# Minibinder variants against an HTH hxlR-type protein

The target is an HTH hxlR-type domain-containing protein from Pseudomonadota.

Target sequence: MPRTRHTTLNCSPGCTVEATLELFGGKWKALILYHLFEEPVLRFGEFRHRLPNVTQRMLTNQLRELEADGLLSRTVFPVVPPHVEYRLTDLGKTLKPVIQALKTWGDQYAHSTERDKRLKQDQSAQITA

Starting binder: RPDPLDVFLGYFNVNAVRGDTSPAAIRRAAAEAARWLRAEGYSEAEVRIGKRLGLDYFRLMEQ

Folding the sequences together gives this model.
């Protein structure tokens, strides 16, 4: 069965958040987009270098899905030897504030030490209440 | 020196842009990539691994 995409206009509140997550949800798609904001043109081998823990099969599938969803494009240069480059589309570029927000929140709160400090503060407040 | 995988991908994708992804066209593209790599001094092991990984990539992209 092909993967179901959120396609209806009359969905519940927050459905556009769900639809957005379907476009780049999971670990690898968001990281691929992040690296294309850092370096606007990359070859497949360069993605492998930047993402050393991804398998080639997973990377290939992630790039194919991002291309099919219109977030990046693939350009073939017919020189000798020919090569392939990946770039963000204009639509893909509009995700920069979204990816940056994920990074900014993660930089501050994704580390266990910072979350541990917040948990201790909440527990202390409940005790004194 | 380019990654052998990227060389195979380049040759395969040139054929896809031309609309010719027949098994014969893909075999010719692989031979061209291998010939270029050997001329540049890559080992037979590097060529073989690059070909296998390149074919895996291309088959997934064709789905």
């Amino acid at each position: 069965m092909p993967r179901t995409r959120h396609t209806t206009l009359n969905c519940s509140p927050g459905c556009t958040v769900e639809a957005t997550l379907e476009l780049f949800g999971g670990k690898w798609k968001a990281l691929i987009l992040y690296h294309l904001f850092e370096e606007p043109v990359l070859r497949f081998g360069e993605f492998r270098h930047r993402l050393p823990n991804v398998t080639q099969r997973m990377l290939t599938n992630q790039l194919r899905e991002l291309e099919a969803d219109g977030l990046l494009s693939r350009t073939v240069f017919p020189v000798v030897p020919p090569h392939v480059e990946y770039r963000l589309t204009d639509l893909g570029k509009t995700l920069k504030p979204v990816i940056q927000a994920l990074k900014t929140w993660g930089d501050q709160y994704a580390h266990s030490t910072e979350r541990d400090k917040r948990l201790k503060q909440d527990q202390s407040a409940q005790i004194t209440a | 020196r380019p990654d052998p995988l990227d060389v195979f991908l380049g040759y395969f994708n040139v054929n896809a842009v031309r609309g010719d992804t027949s098994p014969a066209a893909i075999r010719r593209a692989a031979a061209e990539a291998a010939r270029w790599l050997r001329a540049e001094g890559y080992s037979e092991a590097e060529v073989r691994i690059g070909k296998r990984l390149g074919l895996d990539y291309f088959r997934l992209m064709e789905q």

All structures and outcomes here are computed predictions, and none has been confirmed by experiment.

## Helices 1 and 3 and their target partners

The first design has aspartate in place of Gly10 and phenylalanine in place of Tyr11, and predicted affinity falls sharply. In the starting binder, Gly10 on helix 1 grazes the target's Val76, Pro82, His83 and Val84, while Tyr11 rests on target Pro81 and Pro82. The variant cannot be placed reliably. A charged side chain may not fit where glycine sits, though the lost tyrosine hydroxyl could also matter. The starting binder remains the template, the best design so far and the basis for the next edits.

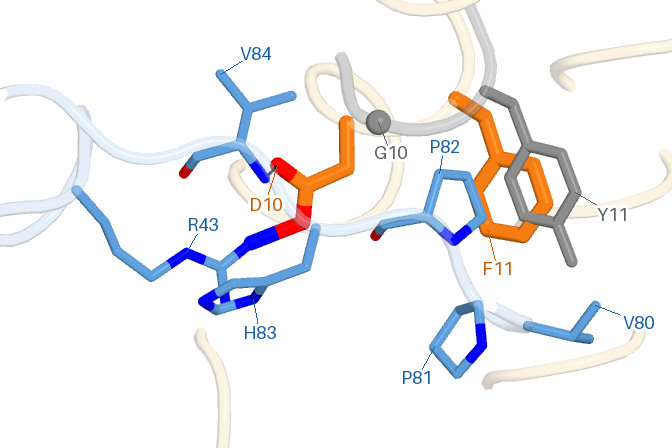
Aspartate in place of Gly10 and phenylalanine in place of Tyr11, with old side chains gray, new ones orange and target residues, including Pro81, Pro82 and Val84, blue. These views use one predicted model apiece and draw its polar contacts as dashes; some don't hold up in repeat predictions, and the text doesn't count them.

With alanine in place of both Val17 and Gly54, the modelled interaction gets weaker. Val17 leans on the target's Val76, and Gly54 on helix 3 brushes target Gln56. Neither alanine keeps a steady contact. Losing the nonpolar valine pairing is a plausible cause, but the edits are not separated.

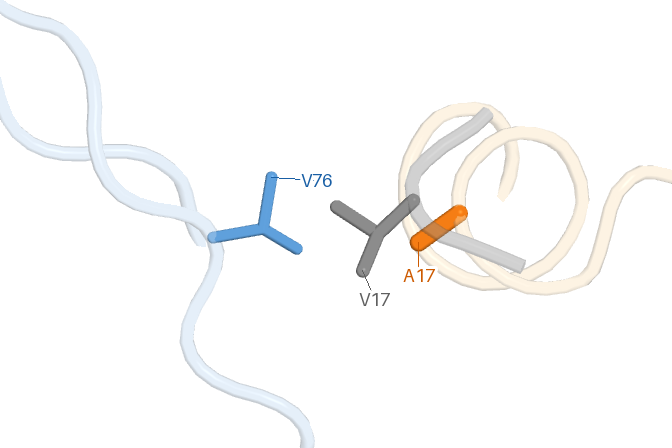
Alanine in place of Val17, beside target Val76.

Proline in place of Asp3 with lysine in place of Leu60 is predicted to be very damaging. In the template, Asp3 forms a salt bridge with target Arg48, and Leu60 lies against target Arg57 and Thr60. No dependable binding geometry emerges for the variant. Removing an acid near one arginine and adding a positive charge near another could both be unfavorable.

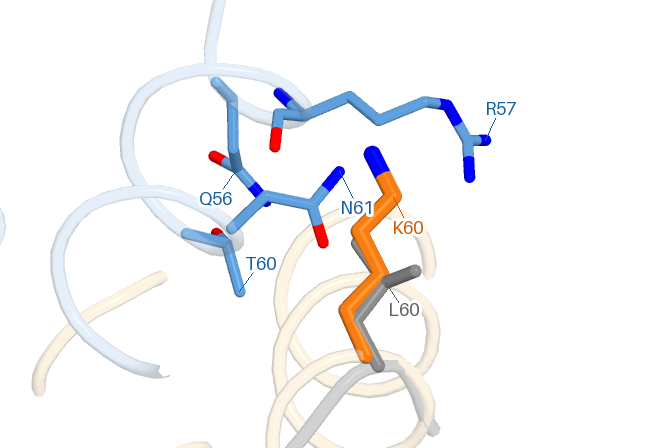
Lysine in place of Leu60, overlaid on the template's pose near target Gln56, Arg57 and Thr60.

Given aspartate in place of Asn13 and phenylalanine in place of Leu53, the modelled interface deteriorates. Binder position 13 trades a hydrogen bond to target Arg74 for a salt bridge, and Phe53 keeps leucine's contacts with target Gln56. Meanwhile the binder's Val14 loses target Pro78. Asp13 still sits against the target's Val76 and Val84, where shielding a charge from water may cost more than the salt bridge returns.

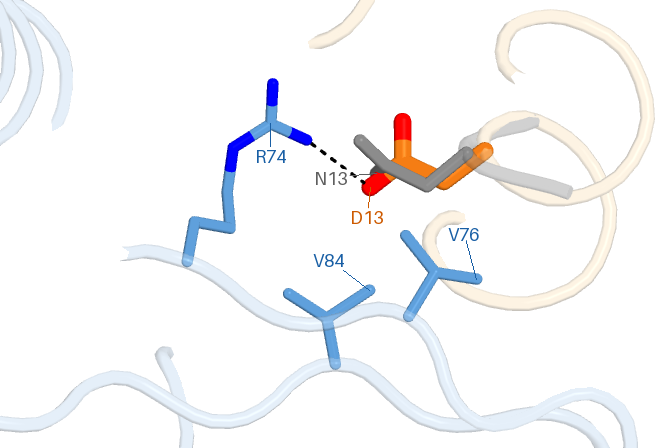
Aspartate in place of Asn13, with target Arg74, Val76 and Val84.

Next come methionine in place of Tyr11 and valine in place of Leu60, and predicted affinity falls steeply. The variant has no trustworthy pose, so only the old contacts offer clues. Methionine lacks the flat ring that covers target Pro81 and Pro82, and the shorter valine may not reach target Arg57 and Thr60.

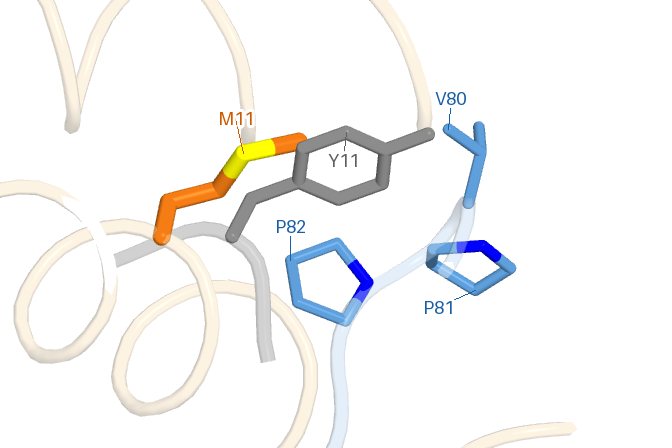
Methionine in place of Tyr11, by target Val80, Pro81 and Pro82.

Glutamine in place of Leu5 with tyrosine in place of Gln63 is predicted to be harmful. Leu5 nestles against target Phe44 and Arg48; Gln5 keeps the former contact and hydrogen bonds to target Arg48 and Gln56. Where Gln63 only skims target Arg64, Tyr63 hydrogen bonds to target Arg74, and the binder's Glu62 gains a salt bridge to target Arg64. These polar links compete with water, which may be why they bring no net benefit.

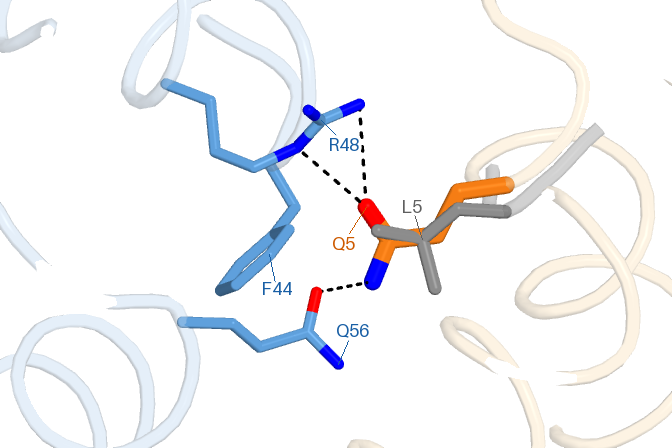
Glutamine in place of Leu5, among target Phe44, Arg48 and Gln56.

## Along helix 1, from target Val76 to Arg48

With methionine in place of Asn13 and leucine in place of Val14, predicted affinity rises. Met13 gives up the hydrogen bond to target Arg74 but stays on target Val76 and Val84. Leu14 keeps target Pro78 and Pro82 and also reaches Val76. Elsewhere, the binder's Gln63 gains a backbone hydrogen bond to target Arg64, and its Leu9 leaves target Phe44. Larger nonpolar side chains seem to suit this patch of valines and prolines. Both edits enter the template.

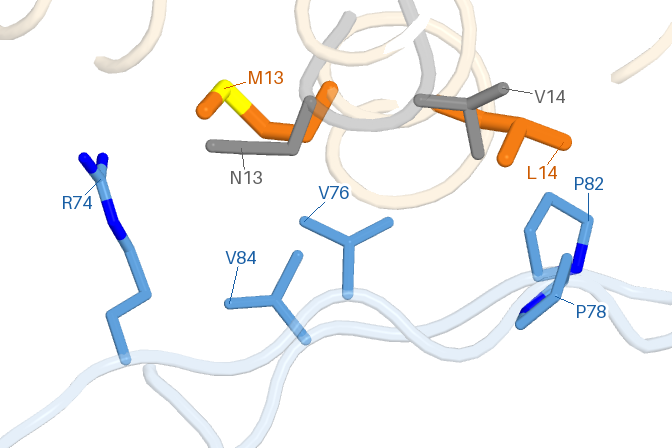
Methionine in place of Asn13 and leucine in place of Val14, facing target Arg74, Val76, Pro78, Pro82 and Val84.

Glutamine in place of Asn15 with methionine in place of Glu62 is predicted to be helpful. Neither position holds a steady target contact before or after, although the binder's Met61 now touches target Arg74. The contacts do not really explain the gain. Both edits are carried forward.

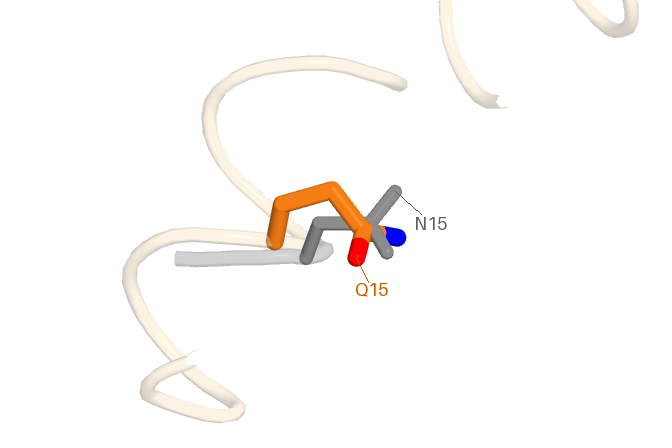
Glutamine in place of Asn15, with no target residue near enough to draw.

Alanine in place of Leu5 and glycine in place of Tyr11 make the modelled interaction much weaker. Ala5 loses target Phe44 and Arg48, and Gly11 retains only a glancing contact with target Pro82. The binder's Val7 picks up target Pro81, while its Leu9 loses target Val84. Both edits strip away packing surface, and glycine may also loosen the helix.

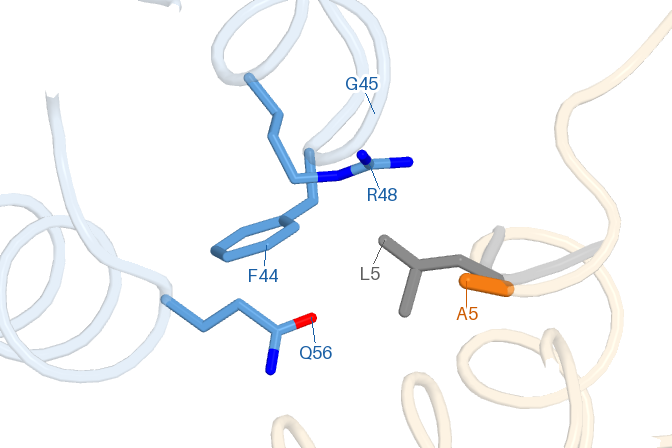
Alanine in place of Leu5, near target Phe44, Gly45 and Arg48.

When the design has methionine in place of Leu5 and leucine in place of Met62, predicted affinity falls. Met5 keeps target Phe44 but loses Arg48, and binder position 62 still has no steady partner. Branched leucine may fill the space at position 5 better, though an indirect effect from position 62 remains possible.

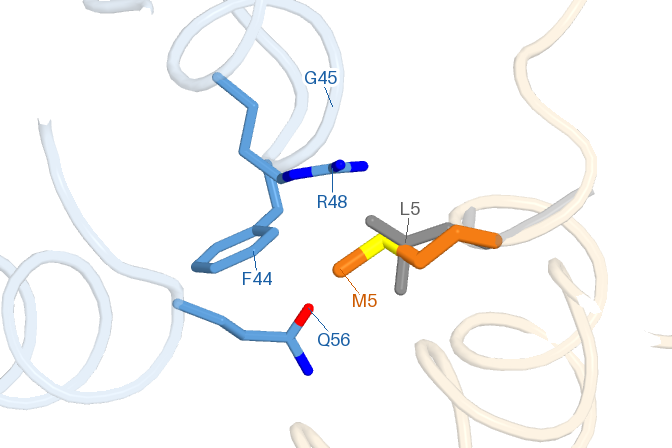
Methionine in place of Leu5, near target Phe44, Gly45 and Arg48.

## Around target Phe44 and the proline loop

With isoleucine in place of Tyr57 and glutamate in place of Gln63, the modelled interface improves. Tyr57 contacts target Phe44 and Thr60 and hydrogen bonds to target Tyr86, whereas Ile57 sits against target Phe44 and Gln56. Glu63 exchanges a backbone hydrogen bond to target Arg64 for a salt bridge with target Arg57. Neighbors shift too: target Phe44 gains the binder's Met61 and loses its Leu5, which now meets target Gly45. The repacking, the charge pair or both could be responsible. This design becomes the template.

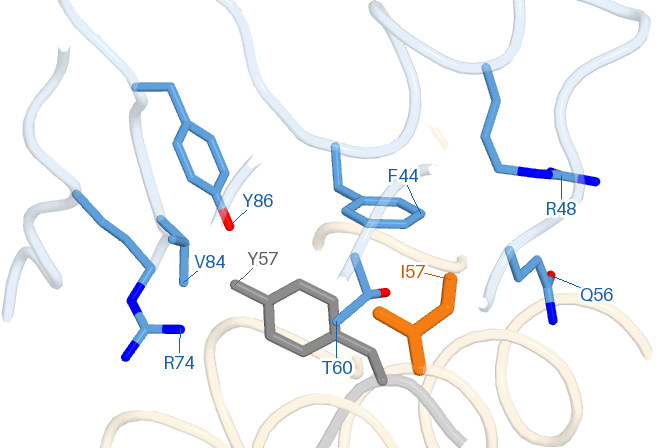
Isoleucine in place of Tyr57, with target residues including Phe44, Gln56, Thr60 and Tyr86.

Isoleucine in place of Val7 with phenylalanine in place of Trp36 is predicted to be harmless, with no clear gain. Ile7 settles on target Pro81, which valine only grazes, and Phe36 on helix 2 meets that proline as tryptophan does. A smaller ring appears sufficient in this pairing. The template stays as it is.

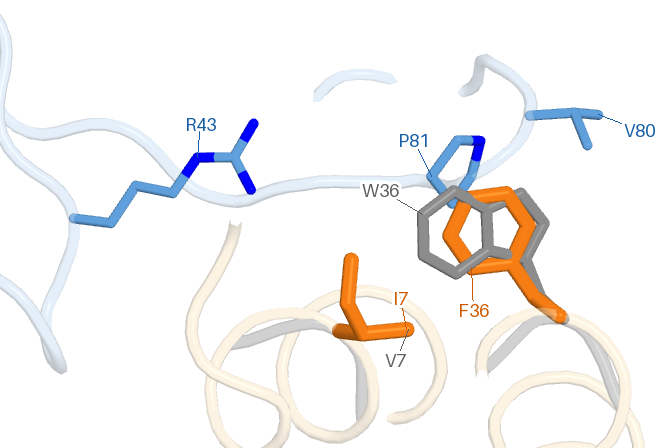
Isoleucine in place of Val7 and phenylalanine in place of Trp36, by target Arg43, Val80 and Pro81.

For tyrosine in place of Asp6 and tryptophan in place of Tyr11, predicted affinity falls a long way. Asp6 touches target Arg43 and hydrogen bonds to the backbone of target Phe44 and Gly45; Tyr6 merely lies against the latter pair. Trp11 keeps the target's prolines and adds its Val80, while the binder's Leu5 loses target Gly45 and Arg48. A carboxylate suits the exposed backbone amides at the start of a helix, so losing Asp6 is a likely cost, though tryptophan's bulk may contribute.

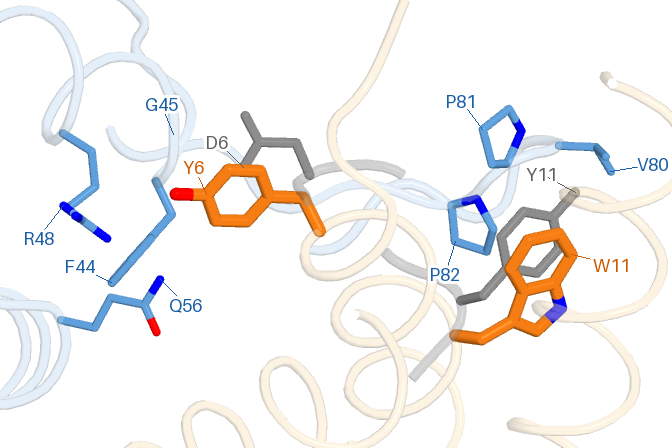
Tyrosine in place of Asp6 and tryptophan in place of Tyr11, with target residues including Phe44, Gly45, Pro81 and Pro82.

Alanine in place of Asp3 and tyrosine in place of Trp36 leave predicted affinity about the same. Ala3 drops the hydrogen bond that Asp3 makes to target His49 in this template, and Tyr36 stays on target Pro81. That bond looks dispensable, and position 36 again accepts another aromatic ring. Neither edit is kept.

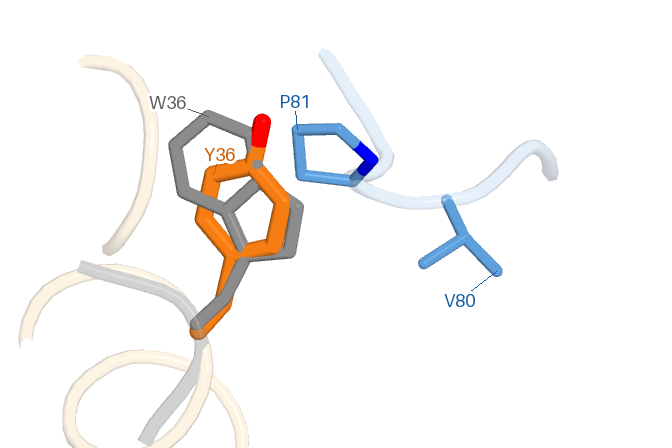
Tyrosine in place of Trp36, beside target Val80 and Pro81.

## Helix 3 and target Gln56 to Arg64

With threonine in place of Asp3 and phenylalanine in place of Met61, the modelled interface deteriorates severely. In the template, Met61 touches target Phe44 and makes a backbone hydrogen bond to target Arg64. The variant finds no reliable placement. Since the previous design tolerates losing Asp3's bond to target His49, suspicion leans toward the rigid ring at position 61, without clearing threonine.

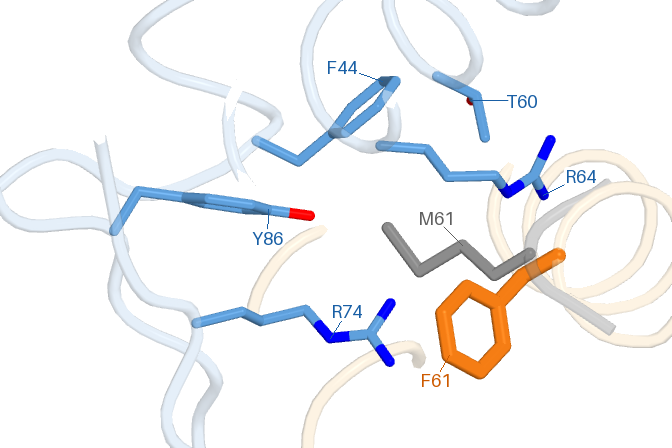
Phenylalanine in place of Met61, overlaid on the template's pose near target Phe44, Thr60 and Arg64.

Glutamate in place of both Asp56 and Leu60 is predicted to be tolerated, with little change either way. Glu56 turns a faint contact with target Gln56 into a hydrogen bond. Glu60 loses leucine's contact with that glutamine but still lies along target Arg57 and Thr60, adding a salt bridge and a hydrogen bond to them, respectively. Those links may offset the lost nonpolar surface. The template is unchanged.

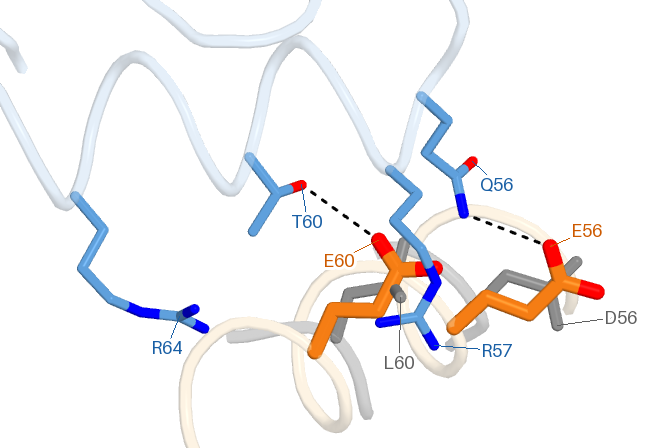
Glutamate in place of both Leu60 and Asp56, facing target Gln56, Arg57, Thr60 and Arg64.

Tyrosine in place of Asp6, now with serine in place of Ile57, makes the modelled interaction far weaker. Tyr6 again forfeits the hydrogen bonds to the target backbone, and the binder's Leu5 again loses target Gly45 and Arg48. Ser57 hydrogen bonds to target Gln56 and Thr60 but leaves target Phe44. The repeated pattern points toward Asp6, although neither design isolates it.

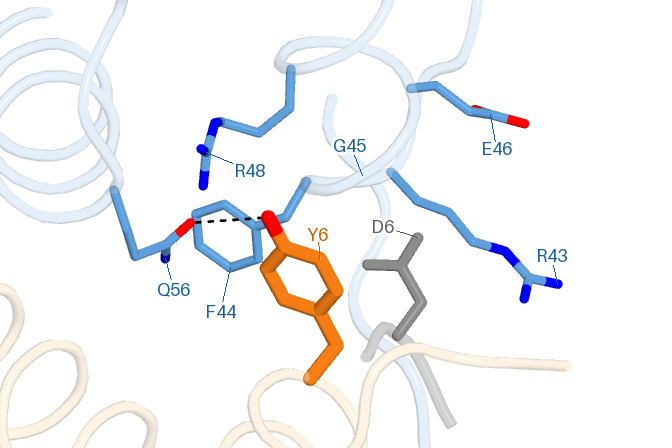
Tyrosine in place of Asp6, with target residues including Arg43, Phe44, Gly45 and Arg48.

Proline in place of Leu60 with glutamine in place of Met61 is predicted to be highly damaging. Pro60 keeps the backbone hydrogen bond to target Arg64 but loses target Gln56, Arg57 and Thr60. Gln61 leaves target Phe44, resting on target Arg64 and hydrogen bonding to Arg74, and the binder's Glu63 loses its salt bridge. Proline probably distorts the helix, while glutamine is a less natural partner for the target's phenylalanine.

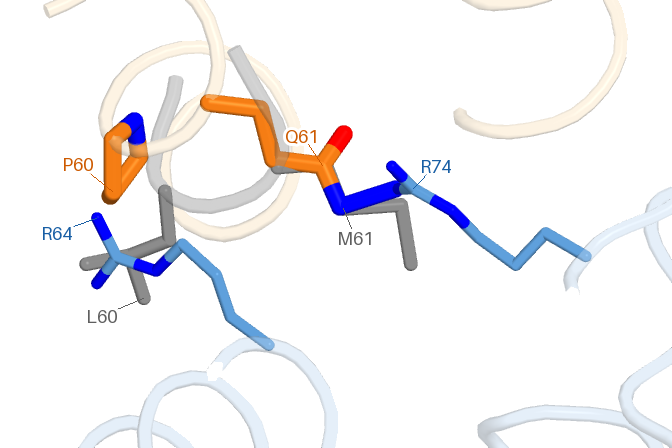
Glutamine in place of Met61 and proline in place of Leu60 near target Arg64 and Arg74, with the template overlaid on the new pose.

## The whole interface

The best design carries Met13, Leu14, Gln15, Ile57, Met62 and Glu63. Its modelled interface is confident, and its predicted affinity is far above that of the starting binder.

Final binder: RPDPLDVFLGYFMLQAVRGDTSPAAIRRAAAEAARWLRAEGYSEAEVRIGKRLGLDIFRLMME

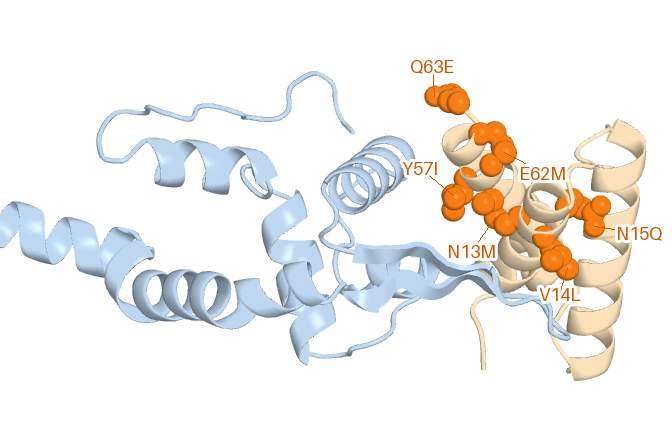
The final complex, with the target pale blue, the binder pale orange and side chains that differ from the start as orange spheres.

The predictions favor nonpolar coverage of the target's strand valines and loop prolines, supplied by the binder's Tyr11, Met13, Leu14 and Val17, plus an aromatic ring at position 36. Near target Phe44, Gly45 and Arg48, they favor leucine at binder position 5, aspartate at 6 to bond with the backbone, and isoleucine and methionine at 57 and 61. Facing target Arg57, glutamate appears to suit binder position 63, and position 60 accepts leucine or, alongside Glu56, glutamate.

Because the edits come in pairs, any verdict on one position is an inference. With that limit, the predictions argue against replacing the binder's Tyr11 or Asp6, putting aspartate at 10 or 13, shrinking 5 or 17, or using serine at 57. They also disfavor lysine, valine or proline at 60, and phenylalanine or glutamine at 61. More broadly, they favor keeping nonpolar packing over trading it for extra hydrogen bonds.